The surface this nanobody covers is mostly one long loop, with a strand and a helix alongside it. It belongs to an integrase DNA-binding domain-containing protein from an uncultured Oscillibacter species. Every structure and binding change described here is a computational prediction, not an experimental observation.

Target sequence: MPDKRKDSKGRTLRNDETQQPDGRYKFRYTYENGERRTVYSWKLVATDKLKDGQRGQESLREKEKRILKDLDGHIKTKRGESYS

Starting nanobody: QVQLVESGGGSVQAGGSLRLSCAASGSTSEIYADGWFRQAPGKEREGVAALFYDLGTTYYANSVKGRFTVSLDNAKNTVYLQMNSLKPEDTALYYCAASLRPITTISNLADWAYWGQGTQVTVSA

Predicted starting complex, target first:
Amino acid sequence: MPDKRKDSKGRTLRNDETQQPDGRYKFRYTYENGERRTVYSWKLVATDKLKDGQRGQESLREKEKRILKDLDGHIKTKRGESYS
Amino acid sequence: QVQLVESGGGSVQAGGSLRLSCAASGSTSEIYADGWFRQAPGKEREGVAALFYDLGTTYYANSVKGRFTVSLDNAKNTVYLQMNSLKPEDTALYYCAASLRPITTISNLADWAYWGQGTQVTVSA
Repeated sequence: MPDKRKDSKGRTLRNDETQQPDGRYKFRYTYENGERRTVYSWKLVATDKLKDGQRGQESLREKEKRILKDLDGHIKTKRGESYS
Repeated sequence: QVQLVESGGGSVQAGGSLRLSCAASGSTSEIYADGWFRQAPGKEREGVAALFYDLGTTYYANSVKGRFTVSLDNAKNTVYLQMNSLKPEDTALYYCAASLRPITTISNLADWAYWGQGTQVTVSA
């Protein structure tokens, strides 16, 4: 196994998480058709703070939670949300 | 509570270049996408380029690929559209816009909550 990666604050990153040279966090995952997809955030966790000029309040791990829920196939048929 | 102000428009000969700026103020941390749109007289407003921060992807309309570049300068809180090799058909009123939702496509104008007032680009033959 490669050594566990840490972010710039010394926090341990998960296997599918990396921190880019510019400081953004990246999460890669496999979508329902086998397609590899990537999302980014300046924040690892919800309590992280954005610097001035940075955009997007949703943290990487909030996005991961949403994505894993969507991959379970529950997103498009909930009563009161949408039709698919 | 986002305000967008475009600048950098003007007149240029075909083959020339312009750089448009979109200075943002207010609650800009809530922006999930920045986009450039244009509207020529008698035509529908069309998407030109966009930055989608959720996916870290960039969109360009086919008519501008390879000629236009969209970018964000975080320190200046300004989105740029570098327009090279301009053609008369690029003549239009150019708008910047921001979305507060983590959208992945430019095509639905209702997704874009804030709009600038526009800056005119005129390209003469």

Residues are numbered sequentially along each chain, not by an antibody scheme. In the starting model, the target's R55 is surrounded by binder residues: I31, Y53 and L72 pack against it, D34 forms a salt bridge and N77 a hydrogen bond. S29 and I31 in CDR1 pair with the backbone of target G56. D54 in CDR2 makes salt bridges to target K63 and R66, but also lies near the like-charged E58.

## Variant 1: Y53R

In our computational screen, Y53R is predicted to weaken binding sharply. The binder's Y53, in CDR2, lays its ring against target R55, whereas the mutant has no reliable pose. An aromatic ring is a good partner for arginine, and a second positive charge here probably brings repulsion instead. The starting design remains the current lead.

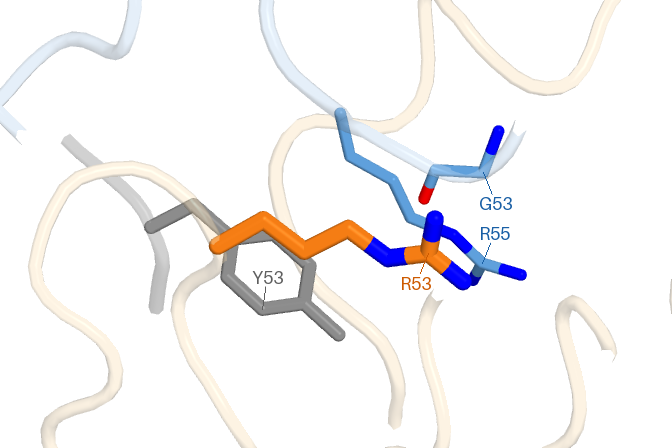
Y53R laid onto the earlier pose near target G53 and R55, with the old side chain gray, the new one orange and target residues blue. Throughout, dashed lines are the polar contacts of just the one model drawn; a bond that most other predictions lack is treated as absent in the text.

## Variant 2: S29T

Our model estimates that S29T diminishes binding. The binder's S29 packs and hydrogen-bonds with target Q57 while pairing with the backbone of target G56. Threonine keeps the hydroxyl, but its extra methyl may crowd this close approach. The mutant cannot be placed with confidence, so that remains a guess, and serine stays.

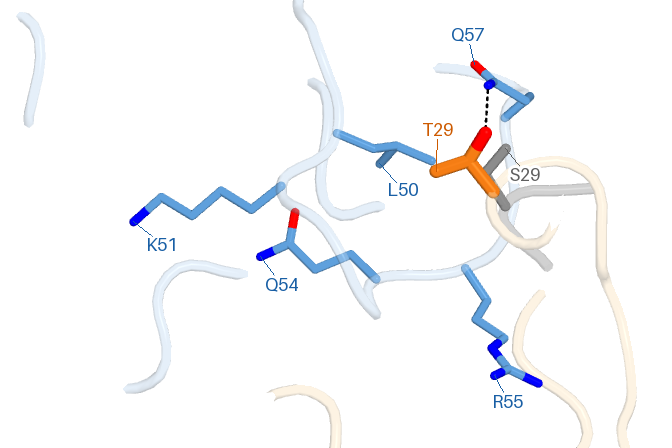
S29T with target L50, K51, Q54, R55 and Q57.

## Variant 3: T28E

With T28E, the binder is expected to hold the target far less avidly. T28, in CDR1, only grazes target Q54 and R55. A glutamate might seem a natural partner for that arginine, yet no dependable pose emerges. The slight original contacts do not explain so large a loss, and the mutation is dropped.

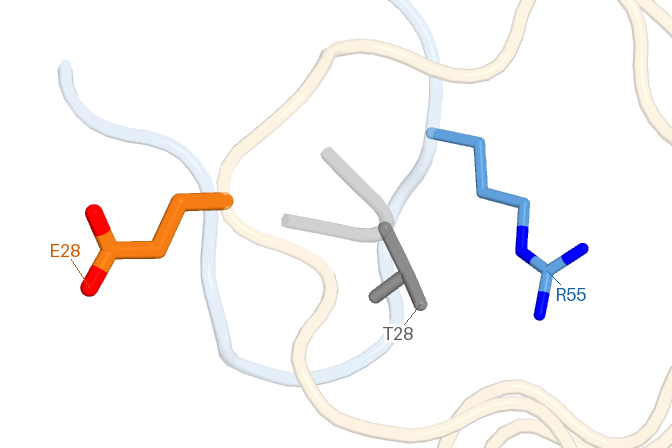
T28E laid onto the earlier pose beside target R55.

## Variant 4: G56D

The G56D mutant should, by prediction, bind more avidly than the current lead. The binder's G56, in CDR2, merely brushes target Y40. Aspartate packs against target V39, hydrogen-bonds to the Y40 backbone and forms a salt bridge with K63, plausibly tying CDR2 to both strand and helix.

CDR1 shifts too. The binder's S29 and I31 lose their backbone bonds to target G56, while S29 now packs on target L50 and bonds to Q57 through backbone. This variant becomes the current lead.

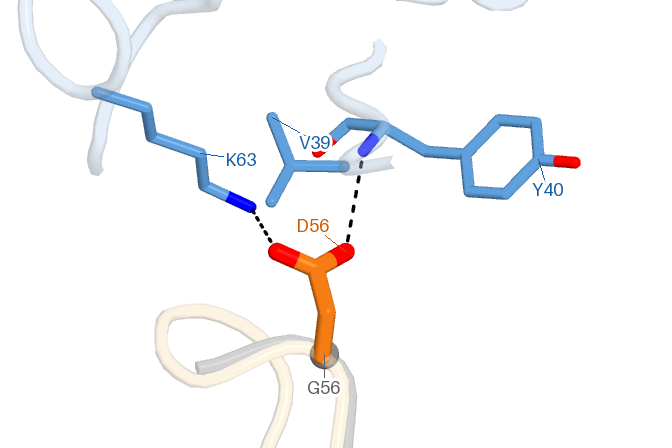
G56D with target V39, Y40 and K63, the old binder laid onto the new pose.

## Variant 5: I31Q

Our screen predicts that I31Q weakens binding considerably. Like isoleucine, glutamine at this CDR1 position packs on target R55, and it even restores the backbone bond to target G56. However, the binder's D56 loses its bond to the target Y40 backbone. The contacts hardly account for the size of the loss, though a nonpolar side chain may sit better against the arginine's aliphatic stem. I31 stays.

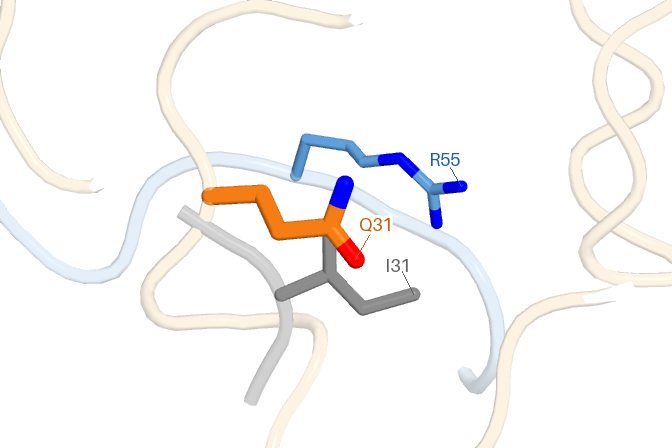
I31Q beside target R55.

## Variant 6: Y32N/D54N/L55Q

The model estimates that Y32N/D54N/L55Q boosts binding. In CDR1, Y32 packs on target Q57, and asparagine keeps that contact while adding a hydrogen bond to the Q57 backbone. In CDR2, N54 still packs on target E58 and bonds to its backbone, without the charge clash that D54 brings. Binder position 55 goes from no steady contact to a light touch on target R66.

Elsewhere, the binder's I31 regains its backbone bond to target G56, and Y53 packs on that glycine. Both the new hydrogen bond and the relief of repulsion could help, but this comparison cannot divide the credit. All three mutations enter the current lead.

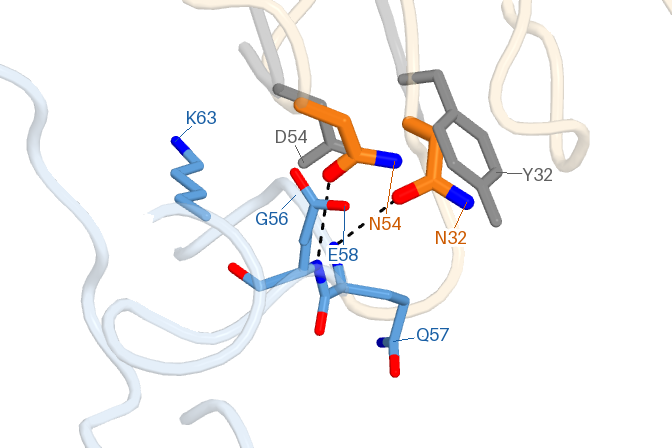
D54N and Y32N with target G56, Q57, E58 and K63.

## Variant 7: N32Q

With N32Q, predicted binding is much less avid. The binder's N32 packs on target Q57 and bonds to its backbone, while glutamine holds no steady contact at all. The binder's Y53 also comes away from target G56. The amide is the same, so the extra methylene presumably puts it out of register. N32 is retained.

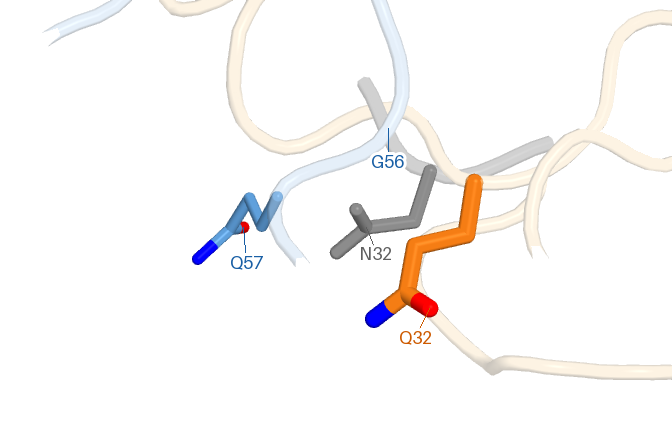
N32Q with target G56 and Q57.

## Variant 8: I103A

The I103A mutant is expected to bind far more avidly than the current lead. Neither isoleucine nor alanine at this CDR3 position makes steady contact with the target, so the interface offers no explanation. The smaller side chain might change how CDR3 settles against the rest of the nanobody, but that is speculation. A103 is carried forward in the current lead.

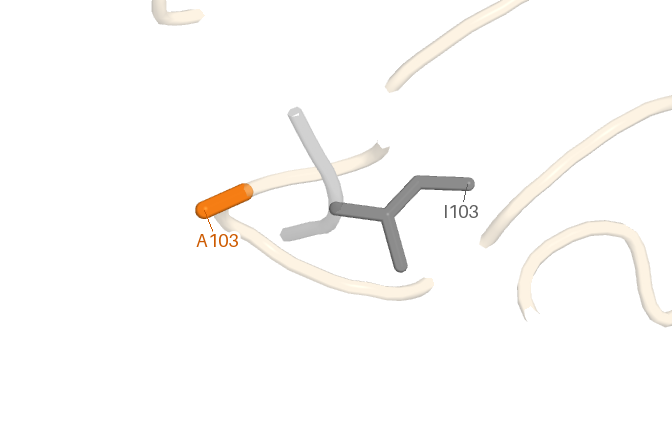
I103A, with no target residue close enough to be drawn.

## Variant 9: N32Y/N54G/D56G

In the screen, N32Y/N54G/D56G is predicted to weaken binding greatly. It removes the binder side chains that bond to the backbone of target Q57, E58 and Y40, along with the salt bridge to K63, and leaves no trustworthy pose. Two glycines could also loosen CDR2. No single mutation can be blamed from this variant, and none is kept.

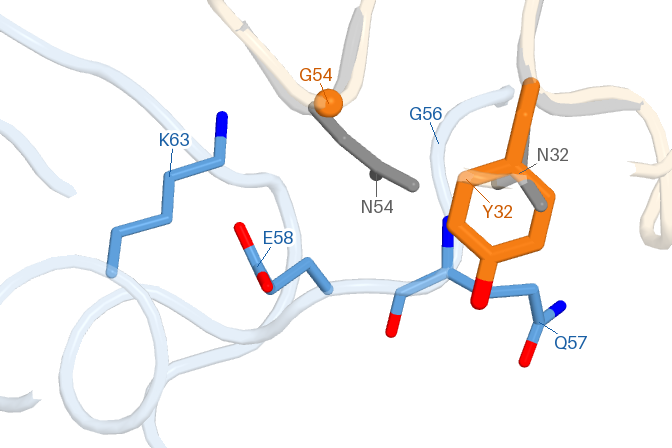
N54G and N32Y laid onto the earlier pose, with target G56, Q57, E58 and K63.

## Variant 10: N54I

Our model estimates that N54I diminishes binding severely. Isoleucine preserves the binder's packing on target E58 and its backbone bond to R66, but loses the hydrogen bonds to the Q57 and E58 backbone. Filling the space is apparently not enough where the target presents polar main-chain groups. The current lead keeps N54.

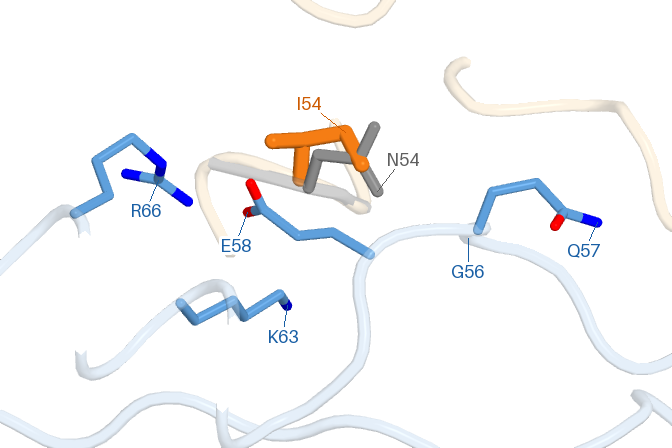
N54I with target G56, Q57, E58, K63 and R66.

## Variant 11: D56Y

With D56Y, the modelled binder holds the target far less well. Tyrosine packs against target Y40, but gives up aspartate's contact with V39, its bond to the Y40 backbone and its salt bridge to K63. The binder's D34 also stops packing on target R55. Aromatic contact seems a poor exchange for those polar interactions, and D56 stays.

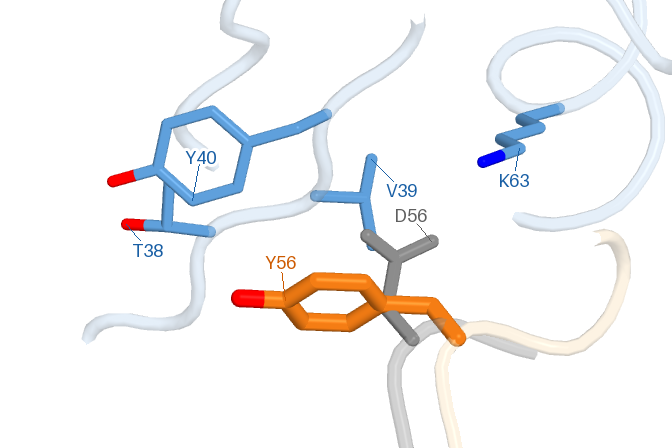
D56Y with target T38, V39, Y40 and K63.

## Variant 12: T28I/N54G/D56R

The T28I/N54G/D56R mutant should bind far less avidly than the current lead, according to the model, which finds no convincing pose. The binder's T28 only skims the target loop, but N54G removes an amide that bonds to it, and D56R puts a positive charge where aspartate pairs with target K63. The last two are the likelier culprits, although their effects cannot be separated here. All three are discarded.

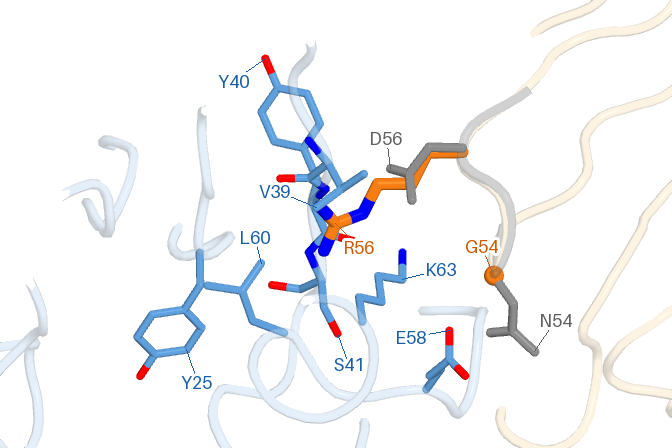
N54G and D56R laid onto the earlier pose, with target residues including V39, Y40, E58 and K63.

## Variant 13: I31T

Our screen predicts much weaker binding for I31T. Threonine keeps the backbone bond to target G56 but no longer packs on R55. Nearby, the binder's S29 trades its backbone bond to target Q57 for one to G56, N32 loses its bond to Q57, and Y53 leaves G56. As with glutamine, a more polar residue fares badly, which suggests that isoleucine's hydrophobic bulk helps seat CDR1. I31 remains.

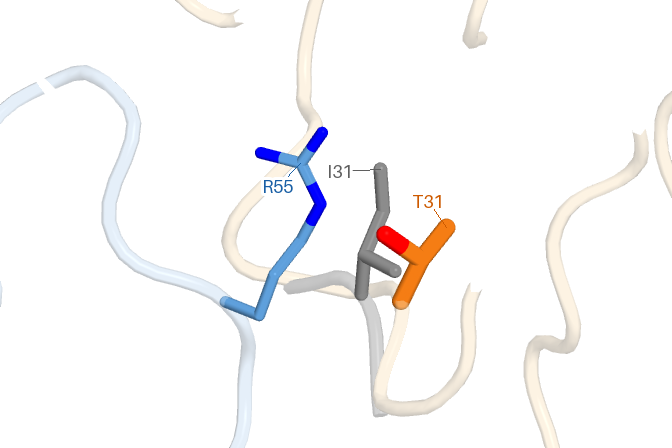
I31T beside target R55.

## Variant 14: D56Q

The model estimates a large drop in binding for D56Q. Glutamine looks comfortable, packing on target V39 and Y40 and bonding to the backbone of T38 and Y40. It cannot form the salt bridge with K63, however. The binder's N54 also switches its backbone bond from target R66 to K63, Y53 loses its own to K63, and D34 loses its packing on R55. Extra strand contacts apparently do not replace the charge, so aspartate is kept.

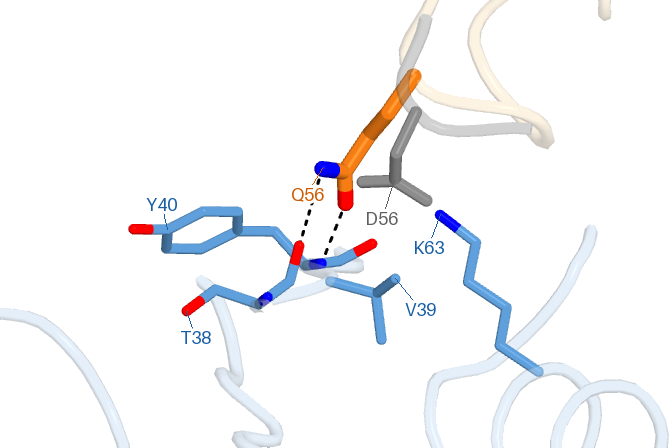
D56Q with target T38, V39, Y40 and K63.

## Variant 15: N32Y

With N32Y, the binder is predicted to bind far less avidly. The original tyrosine packs on target G56 and Q57 but lacks asparagine's bond to the Q57 backbone. The binder's S29 moves its backbone bond from Q57 to G56, while D34 and Y53 lose packing on target R55 and G56, respectively. This single reversion shows that N32 matters in its own right in the current lead, which is unchanged.

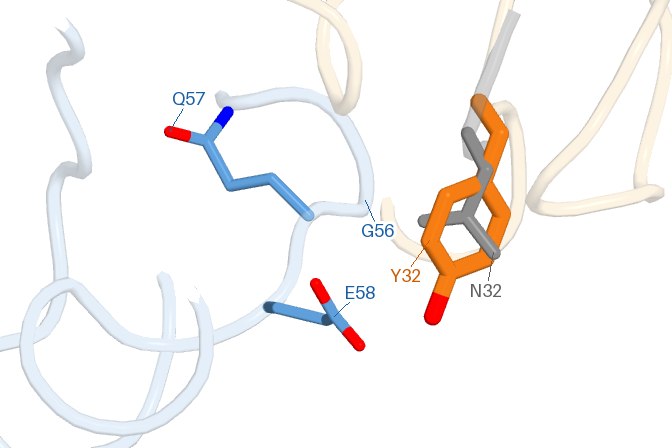
N32Y with target G56, Q57 and E58.

## Variant 16: D56W

The D56W mutant is expected to bind much less avidly than the current lead. Tryptophan lies against target R24, Y40 and W42, abandoning the K63 salt bridge and aspartate's bond to the Y40 backbone. The binder's N54 now pairs with that backbone, while S29 leaves target L50 and N32 loses its bond to Q57. The large ring appears to reposition the binder without making up for the lost charge pair. D56 stays.

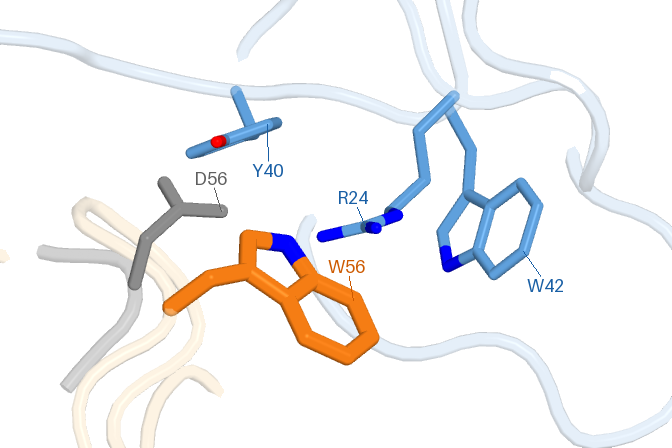
D56W with target R24, Y40 and W42, the old binder laid onto the new pose.

## Variant 17: N32E

In our screen, N32E is predicted to weaken binding. Glutamate retains a hydrogen bond to the target Q57 backbone, but the binder's N54 loses its bonds to the Q57 and E58 backbone, and D34 its packing on R55. The longer side chain may disturb its neighbors, and its charge may be unwelcome near target E58. The mutation is not kept.

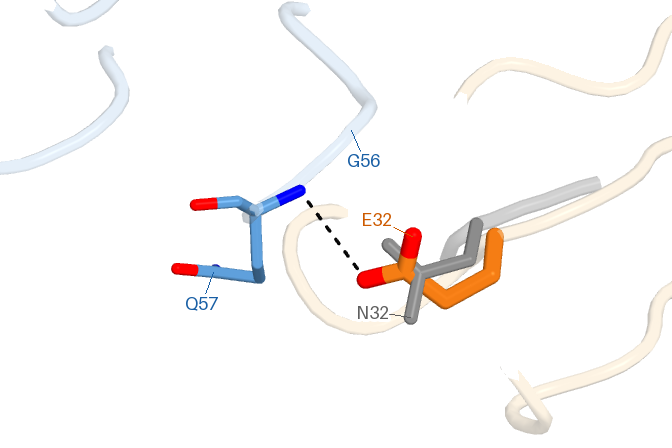
N32E with target G56 and Q57.

## The resulting design

The best design overall is variant 8, which carries Y32N/D54N/L55Q/G56D/I103A. It has a confidently modelled interface and is predicted to bind far better than the starting nanobody.

Final sequence: QVQLVESGGGSVQAGGSLRLSCAASGSTSEINADGWFRQAPGKEREGVAALFYNQDTTYYANSVKGRFTVSLDNAKNTVYLQMNSLKPEDTALYYCAASLRPATTISNLADWAYWGQGTQVTVSA

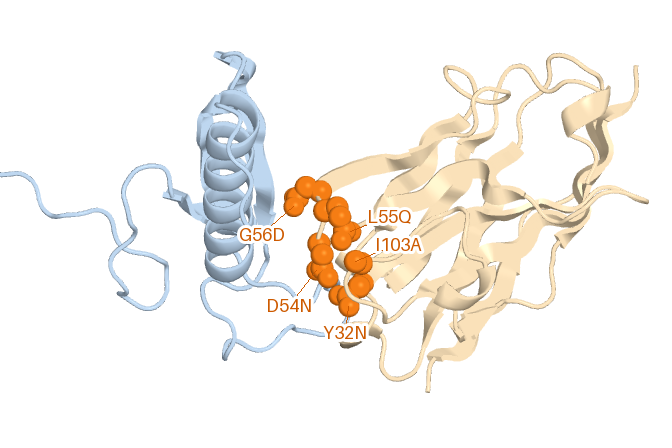
The whole final complex, with the target pale blue, the binder pale orange and side chains that differ from the start as orange spheres.

## What this target wants

The predictions favor a binder that surrounds target R55, with hydrophobic I31, aromatic Y53 and acidic D34, supported by framework L72 and N77. Of these, only positions 31 and 53 were varied, and polar replacements at 31 and arginine at 53 are all disfavored.

Along the target's Q57 and E58 backbone, the models prefer short, neutral hydrogen-bonding side chains, namely asparagine at binder positions 32 and 54. Longer residues at 32 and isoleucine at 54 are best avoided. Binder position 56 favors aspartate, which reaches both the target's Y40 backbone and K63. Neither a neutral amide nor a larger aromatic surface substitutes for it.

At the edge of the site, the predictions favor keeping the binder's S29 small and avoiding glutamate at 28, while the contribution of Q55 is unresolved. They also strongly favor alanine over isoleucine at binder position 103, for reasons the contacts do not reveal.